Student: A histidine stands out in this site on the target, a C_GCAxxG_C_C family protein from unclassified Chloroflexota. How does the 64-residue minibinder meet it?

Target: MWEAYGLKNRDFLWAGTTFRGGIAGQQQAPCGAVSASALALGFRHRRSTADKEKAEKARSAAYEDAAELVKSFEEKFGAITCIGLLGVDFRDEEAMKQAKESKILEKKCHAQVQFAIEKLYEIEKRRA

Starting binder: SREEAVRRFRGNRDLLRALRRFARDFRDDEDAARAVLFMFIDNILSIQGVDDPDVIEELVDEIQ

In silico complex, binder last:
């Protein structure tokens, strides 16, 4: 019996699953759009560790791109943390209920993810 | 409802276009792309109470 490791292997999903909500809904860490983008940039630049000089250059390039992503995101939205971006404490049940009904947080999350992806694309085009 | 949040996600043409373009740029690293797509979509939908990872994975499949 054969299973495609990519289809059945959830190690990468588990590595990323705690980052939502400013890390596990604690809101004091970056928005999941920022965290996902940082992970994407690490994957974009990964190299074999057999050549230390190439690995160090790739890591530096990933850091440069991630720093640009973070700075651009903060310039666009005024914050990078979940609480700073959404302005609603998840522990405030009434505020959360109203925010969910109004869809204001959903609209913010859609825009934040879209911006992050478009910025990743701009960064990639610069390196082409 | 959760179904409505998923419907609004599926109806956001600009966001889906961006996600699909991202998936194409990473097609040579499909496992990495899948993980990042999962994080993006989970970030969007969890705030609306969509916390079933099978639902999120289904949406990732639609994009890849």
């Amino acid at each position: 019996m054969w299973e495609a490791y990519g289809l059945k292997n959830r190690d990468f999903l588990w590595a990323g699953t705690t980052f939502r909500g400013g890390i596990a809904g604690q809101q004091q860490a970056p928005c999941g759009a920022v965290s996902a983008s940082a992970l994407a940039l690490g994957f974009r630049h990964r190299r074999s560790t057999a050549d230390k000089e190439k690995a160090e250059k790739a890591r530096s390039a990933a850091y440069e791109d991630a720093a640009e992503l973070v700075k651009s995101f903060e310039e666009k939205f005024g914050a990078i943390t979940c609480i700073g971006l959404l302005g609603v404490d998840f522990r405030d049940e009434e505020a959360m209920k109203q925010a969910k009904e109004s869809k204001i947080l959903e609209k913010k999350c859609h825009a934040q993810v879209q911006f992050a992806i478009e910025k990743l694309y701009e960064i990639e085009k610069r390196r082409a | 409802s959760r179904e409505e949040a998923v419907r609004r996600f599926r109806g956001n043409r600009d966001l889906l276009r961006a996600l699909r373009r991202f998936a194409r740029d990473f097609r040579d690293d499909e496992d990495a792309a899948r993980a990042v797509l999962f994080m993006f979509i989970d970030n969007i939908l969890s705030i609306q109470g969509v916390d079933d990872p099978d639902v999120i994975e289904e949406l990732v499949d639609e994009i890849q």

Tutor: That is target His110, which hydrogen bonds to binder Asn12 and lies against binder Leu15 and Ile44. Binder helices 2 and 3 supply most of the interface. All structures and outcomes here are computed predictions, plausible but untested by measurement. Each candidate is compared with the baseline, the best design so far, and only improvements carry forward.

Student: What does Leu15Gln do in binder helix 2?

Tutor: It is predicted to weaken binding. Leucine rests against target His110, Val113 and Gln114. Glutamine adds a hydrogen bond to His110 but gives up Val113, which suggests that the polar bond does not repay the lost hydrophobic contact.

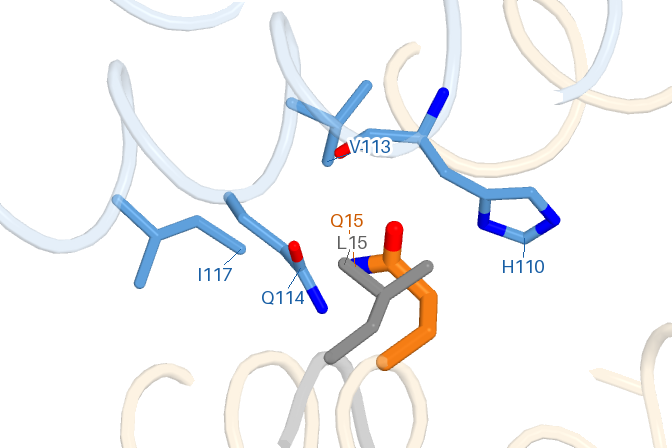
Leu15Gln, with the old side chain gray, the new one orange, and target His110, Val113, Gln114 and Ile117 blue. The close-ups each come from a single predicted structure, whose polar contacts are dashed; the discussion ignores those that don't recur across predictions.

Student: And Glu57Phe, in helix 4?

Tutor: It is predicted to be neutral. A salt bridge to target Arg10 gives way to ring contacts with target Trp2, Tyr5 and Leu13, while binder Asp51 pairs with target Arg20. The gains and the loss may simply cancel.

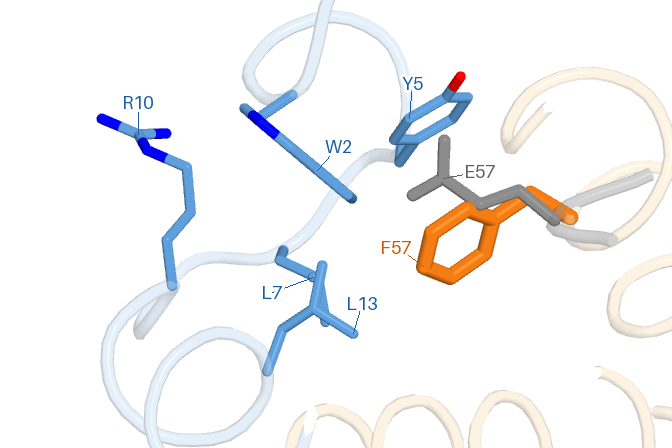
Glu57Phe beside target Trp2, Tyr5, Arg10 and Leu13.

Student: How about Ala5Val in helix 1?

Tutor: It is predicted to be tolerated, without benefit. Alanine has no steady contact with the target, and valine only grazes target Glu106, so the position seems too peripheral for this extra bulk to matter.

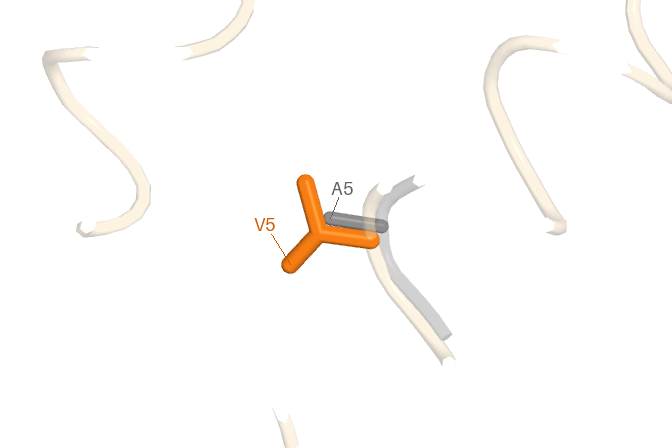
Ala5Val, with no target residue near enough to be drawn.

Student: What happens with Phe40Leu in helix 3?

Tutor: It is predicted to be advantageous and enters the baseline. Both side chains sit against target Ala33, Ala36, Val113 and Ile117. Nearby, binder Phe22 takes over from binder Ala18 in touching Ile117. Unchanged partners explain little, but a smaller aliphatic group may fit this nonpolar patch more comfortably than a rigid ring.

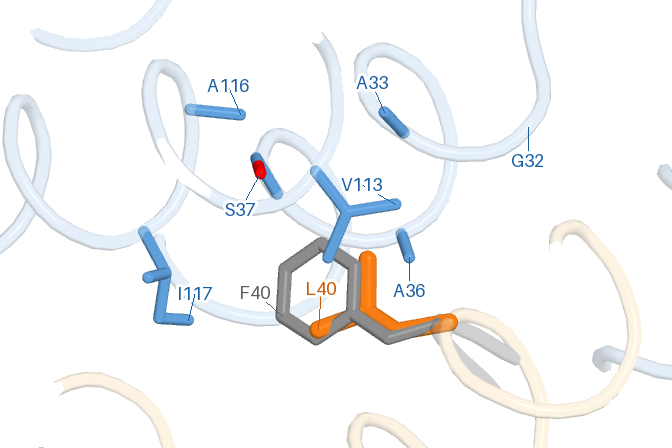
Phe40Leu among target Ala33, Ala36, Val113 and Ile117.

Student: A turn along that helix, what about Ile44Ala?

Tutor: It is predicted to be damaging. Isoleucine nestles against target Cys109, His110 and Val113, which alanine hardly reaches. Binder Ile47 picks up Cys109, but in this background that apparently fails to make up for the shortened side chain.

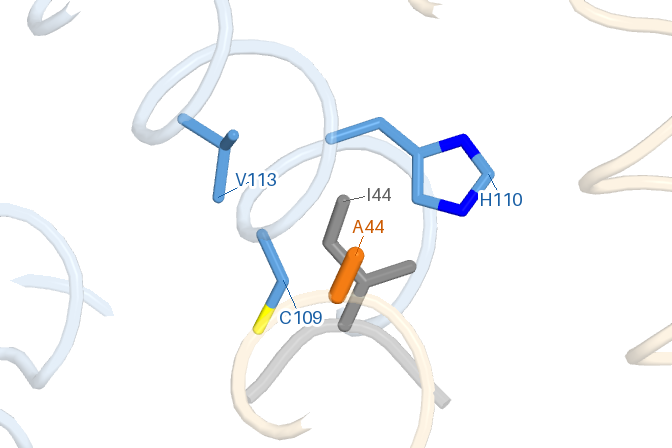
Ile44Ala facing target Cys109, His110 and Val113.

Student: How does Leu15Phe fare?

Tutor: It is predicted to be severely deleterious. Phenylalanine keeps leucine's target partners, His110, Val113 and Gln114, yet contacts slip elsewhere, including binder Phe22 against target Ala40. Perhaps the bulky ring changes how the whole helix seats.

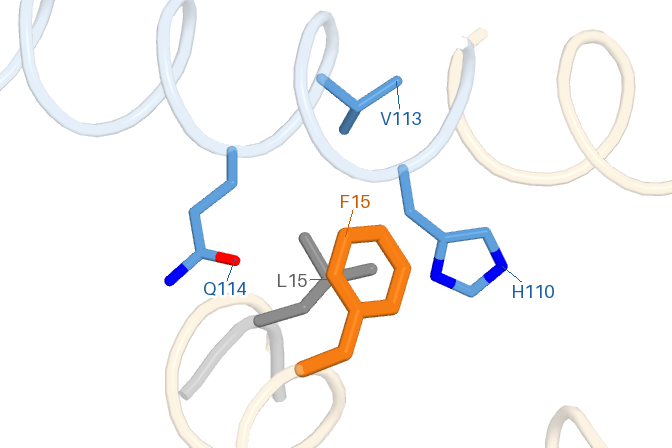
Leu15Phe beside target His110, Val113 and Gln114.

Student: What about Asp25Met, further along helix 2?

Tutor: It is predicted to strengthen binding, and it joins Phe40Leu in the baseline. Aspartate only brushes target Tyr121, whereas methionine lies against both Tyr121 and target Glu124. A long nonpolar chain suits an aromatic surface, and removing a negative charge near a glutamate probably helps too.

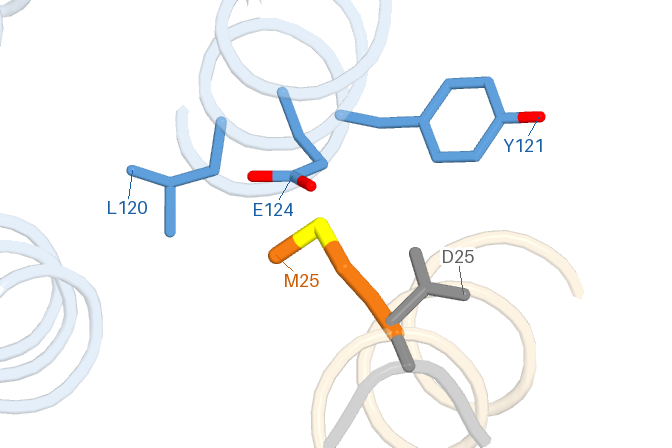
Asp25Met near target Leu120, Tyr121 and Glu124.

Student: What does Ile44Ala do on this new baseline?

Tutor: Here it is predicted to be neutral, so isoleucine stays. Alanine again all but loses target Cys109, His110 and Val113. Binder Met25 gains target Leu120 and binder Ile47 gains target Glu106, which might compensate, though the contacts do not clearly explain the difference. A mutation's cost can depend on its background.

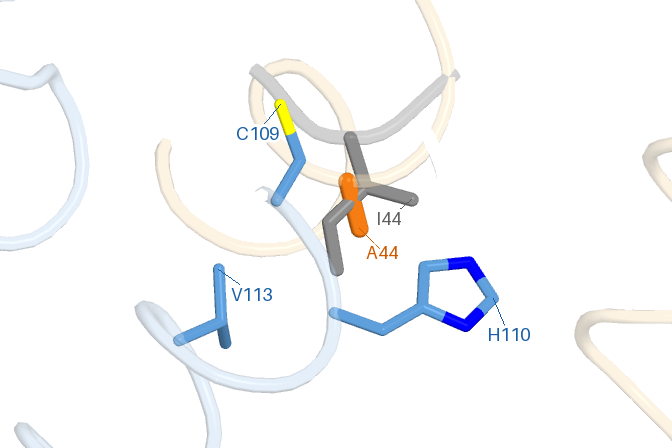
Ile44Ala with target Cys109, His110 and Val113.

Student: And Gln48Tyr, in the loop after helix 3?

Tutor: It is predicted to be deleterious. Tyrosine keeps glutamine's contact with target Glu106 and adds target Lys100, but neighbouring binder Ile47 loses target Phe90. The ring may buy its new contact at the price of a more useful hydrophobic one.

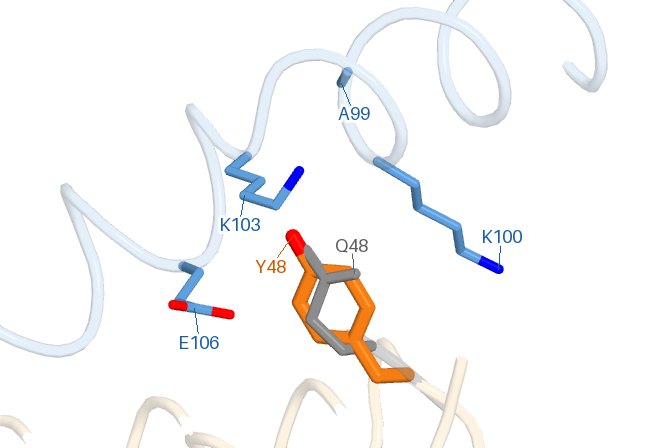
Gln48Tyr near target Lys100, Lys103 and Glu106.

Student: What comes of Leu15Met?

Tutor: This candidate is predicted to weaken binding. Methionine meets the same target residues, His110, Val113 and Gln114, so the contacts give no clear cause. Taken with glutamine and phenylalanine, it suggests that leucine's compact, branched shape matters as well as its hydrophobicity.

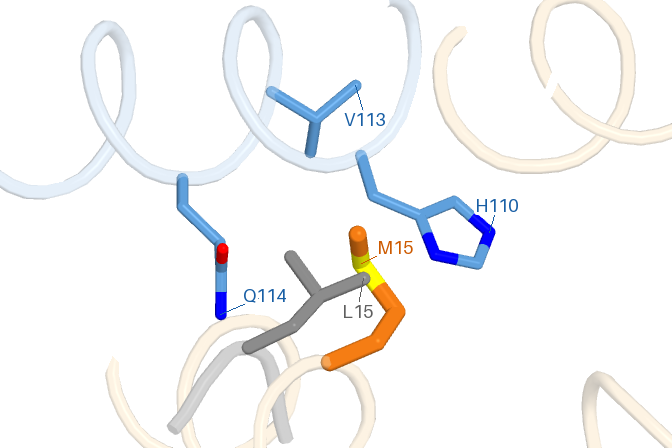
Leu15Met against target His110, Val113 and Gln114.

Student: Next door in helix 2, what about Asp14Asn?

Tutor: It is predicted to be neutral. Either side chain merely skims target Gln114, so the charge here appears to contribute little.

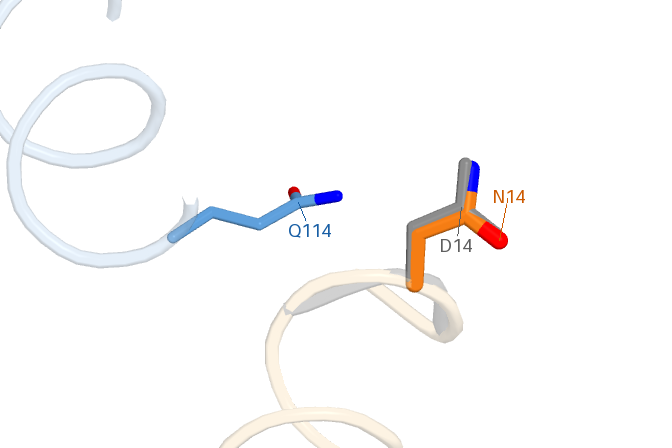
Asp14Asn beside target Gln114.

Student: And Ala18Leu in the same helix?

Tutor: It is predicted to be highly damaging. Alanine sits just within reach of target Gln114, Ile117 and Glu118. Leucine presses against Gln114 and Ile117, but binder Leu15 loses its hold on target Val113 and Gln114. The larger side chain probably acts as a wedge, so a light contact need not mean there is room to fill.

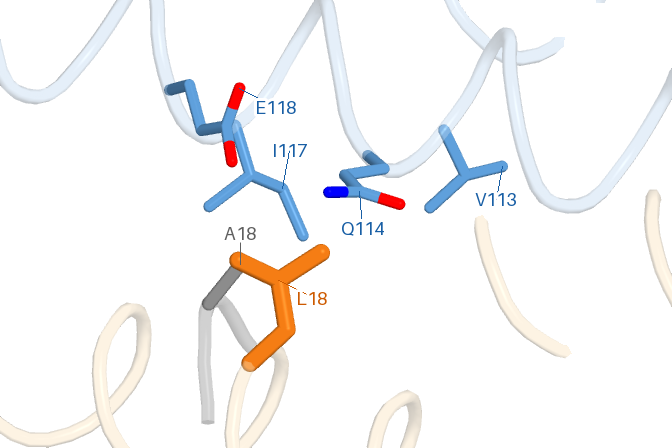
Ala18Leu among target Val113, Gln114, Ile117 and Glu118.

Student: What does Met39Tyr do in helix 3?

Tutor: It is predicted to weaken binding greatly. Methionine lies among target Gly16, Phe19, Ser35, Ala36 and Leu39. Tyrosine keeps these, reaches target Gly32 and hydrogen bonds to Ser35. However, binder Asn43 loses its hydrogen bond to the Gly32 backbone, and binder Leu40 loses target Ala33. The rigid ring seems to displace neighbours that flexible methionine accommodates.

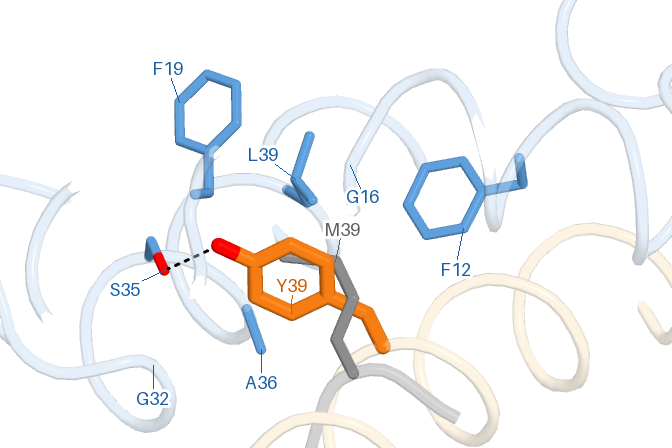
Met39Tyr among target Gly16, Phe19, Gly32, Ser35, Ala36 and Leu39.

Student: How does Asp14Ala compare with the baseline?

Tutor: It is predicted to be tolerated, with no gain. Alanine has the same glancing contact with target Gln114 as aspartate and asparagine, consistent with an undemanding position at the rim.

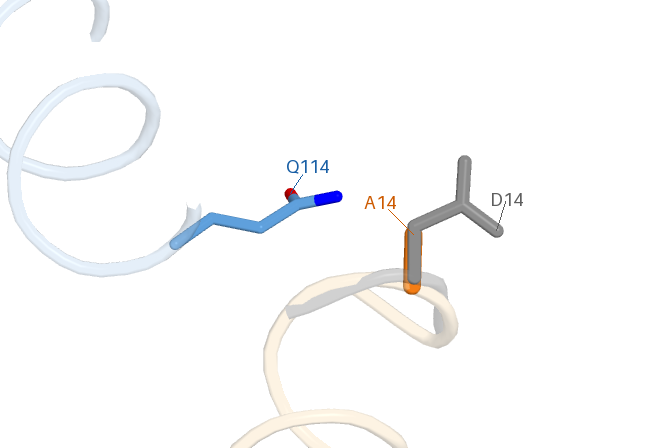
Asp14Ala next to target Gln114.

Student: What about Ser46Gly, at the end of helix 3?

Tutor: The mutation is predicted to be neutral. Serine leans on target Arg20, and glycine nearly lets go of it. That contact is probably minor, perhaps because binder Asp42 still holds the arginine in a salt bridge.

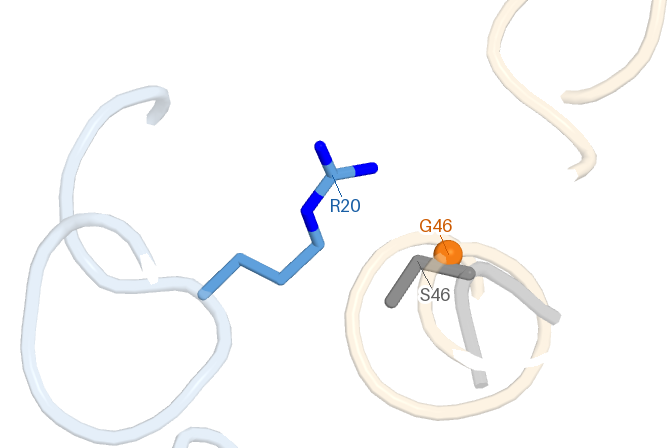
Ser46Gly beside target Arg20.

Student: And Asn43Glu, a turn earlier?

Tutor: It is predicted to be beneficial and is carried forward. Asparagine hydrogen bonds to the backbone of target Gly32. Glutamate bonds to the backbones of both Gly32 and target Gly21, and also touches target Cys31. Backbone NH groups are good partners for a carboxylate, so the longer reach and negative charge plausibly suit this spot.

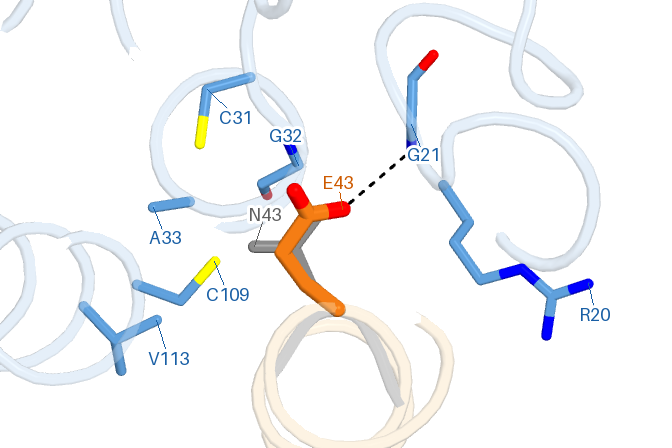
Asn43Glu near target Arg20, Gly21, Cys31 and Gly32.

Student: What is the effect of Phe38Tyr, also in helix 3?

Tutor: It is predicted to be neutral. Both rings rest on target Leu13, and the added hydroxyl finds no evident partner.

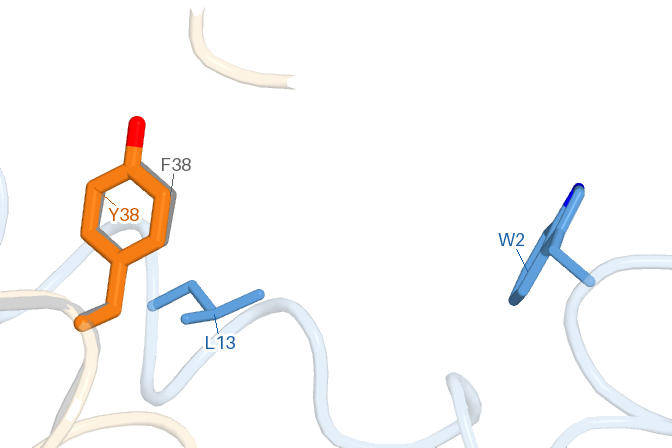
Phe38Tyr beside target Trp2 and Leu13.

Student: Which design comes out best overall?

Tutor: The one carrying Asp25Met + Phe40Leu + Asn43Glu. The combination is predicted to be strongly advantageous over the start, and its interface is modelled with confidence.

Final binder: SREEAVRRFRGNRDLLRALRRFARMFRDDEDAARAVLFMLIDEILSIQGVDDPDVIEELVDEIQ

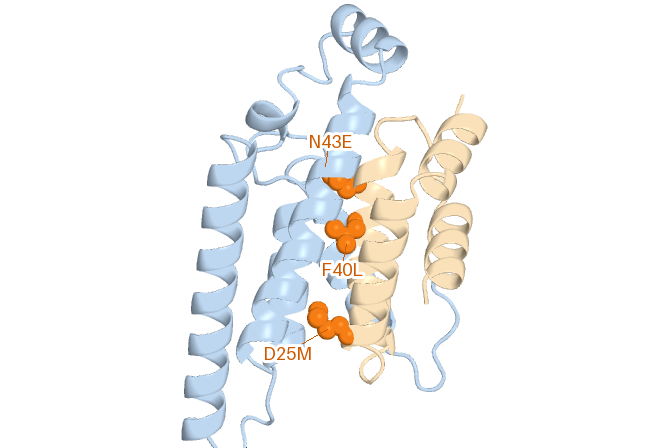
The final complex, with the target pale blue, the binder pale orange and the side chains changed by Asp25Met + Phe40Leu + Asn43Glu as orange spheres.

Student: So what does this target want from a binder?

Tutor: The predictions favor a closely sized hydrophobic core: binder Leu15 against target His110 and Val113, binder Leu40 between target Ala36 and Ile117, and flexible binder Met39 by target Gly16 and Phe19. Isoleucine is the safer choice at binder position 44, although alanine is tolerated in one background. Binder Phe22, Phe26, Val36 and Ile47 extend this surface, but no candidate varies them.

Around the core, they favor a long nonpolar side chain at binder position 25, beside target Tyr121, and a carboxylate at position 43 that reaches the backbones of target Gly21 and Gly32. Binder positions 5, 14, 38, 46 and 57 accept the mutations tried without gain. The predictions argue against glutamine, methionine or phenylalanine at binder position 15, extra bulk at 18, and tyrosine at 39 or 48. A new contact seems a poor bargain when it unseats a well-placed neighbour.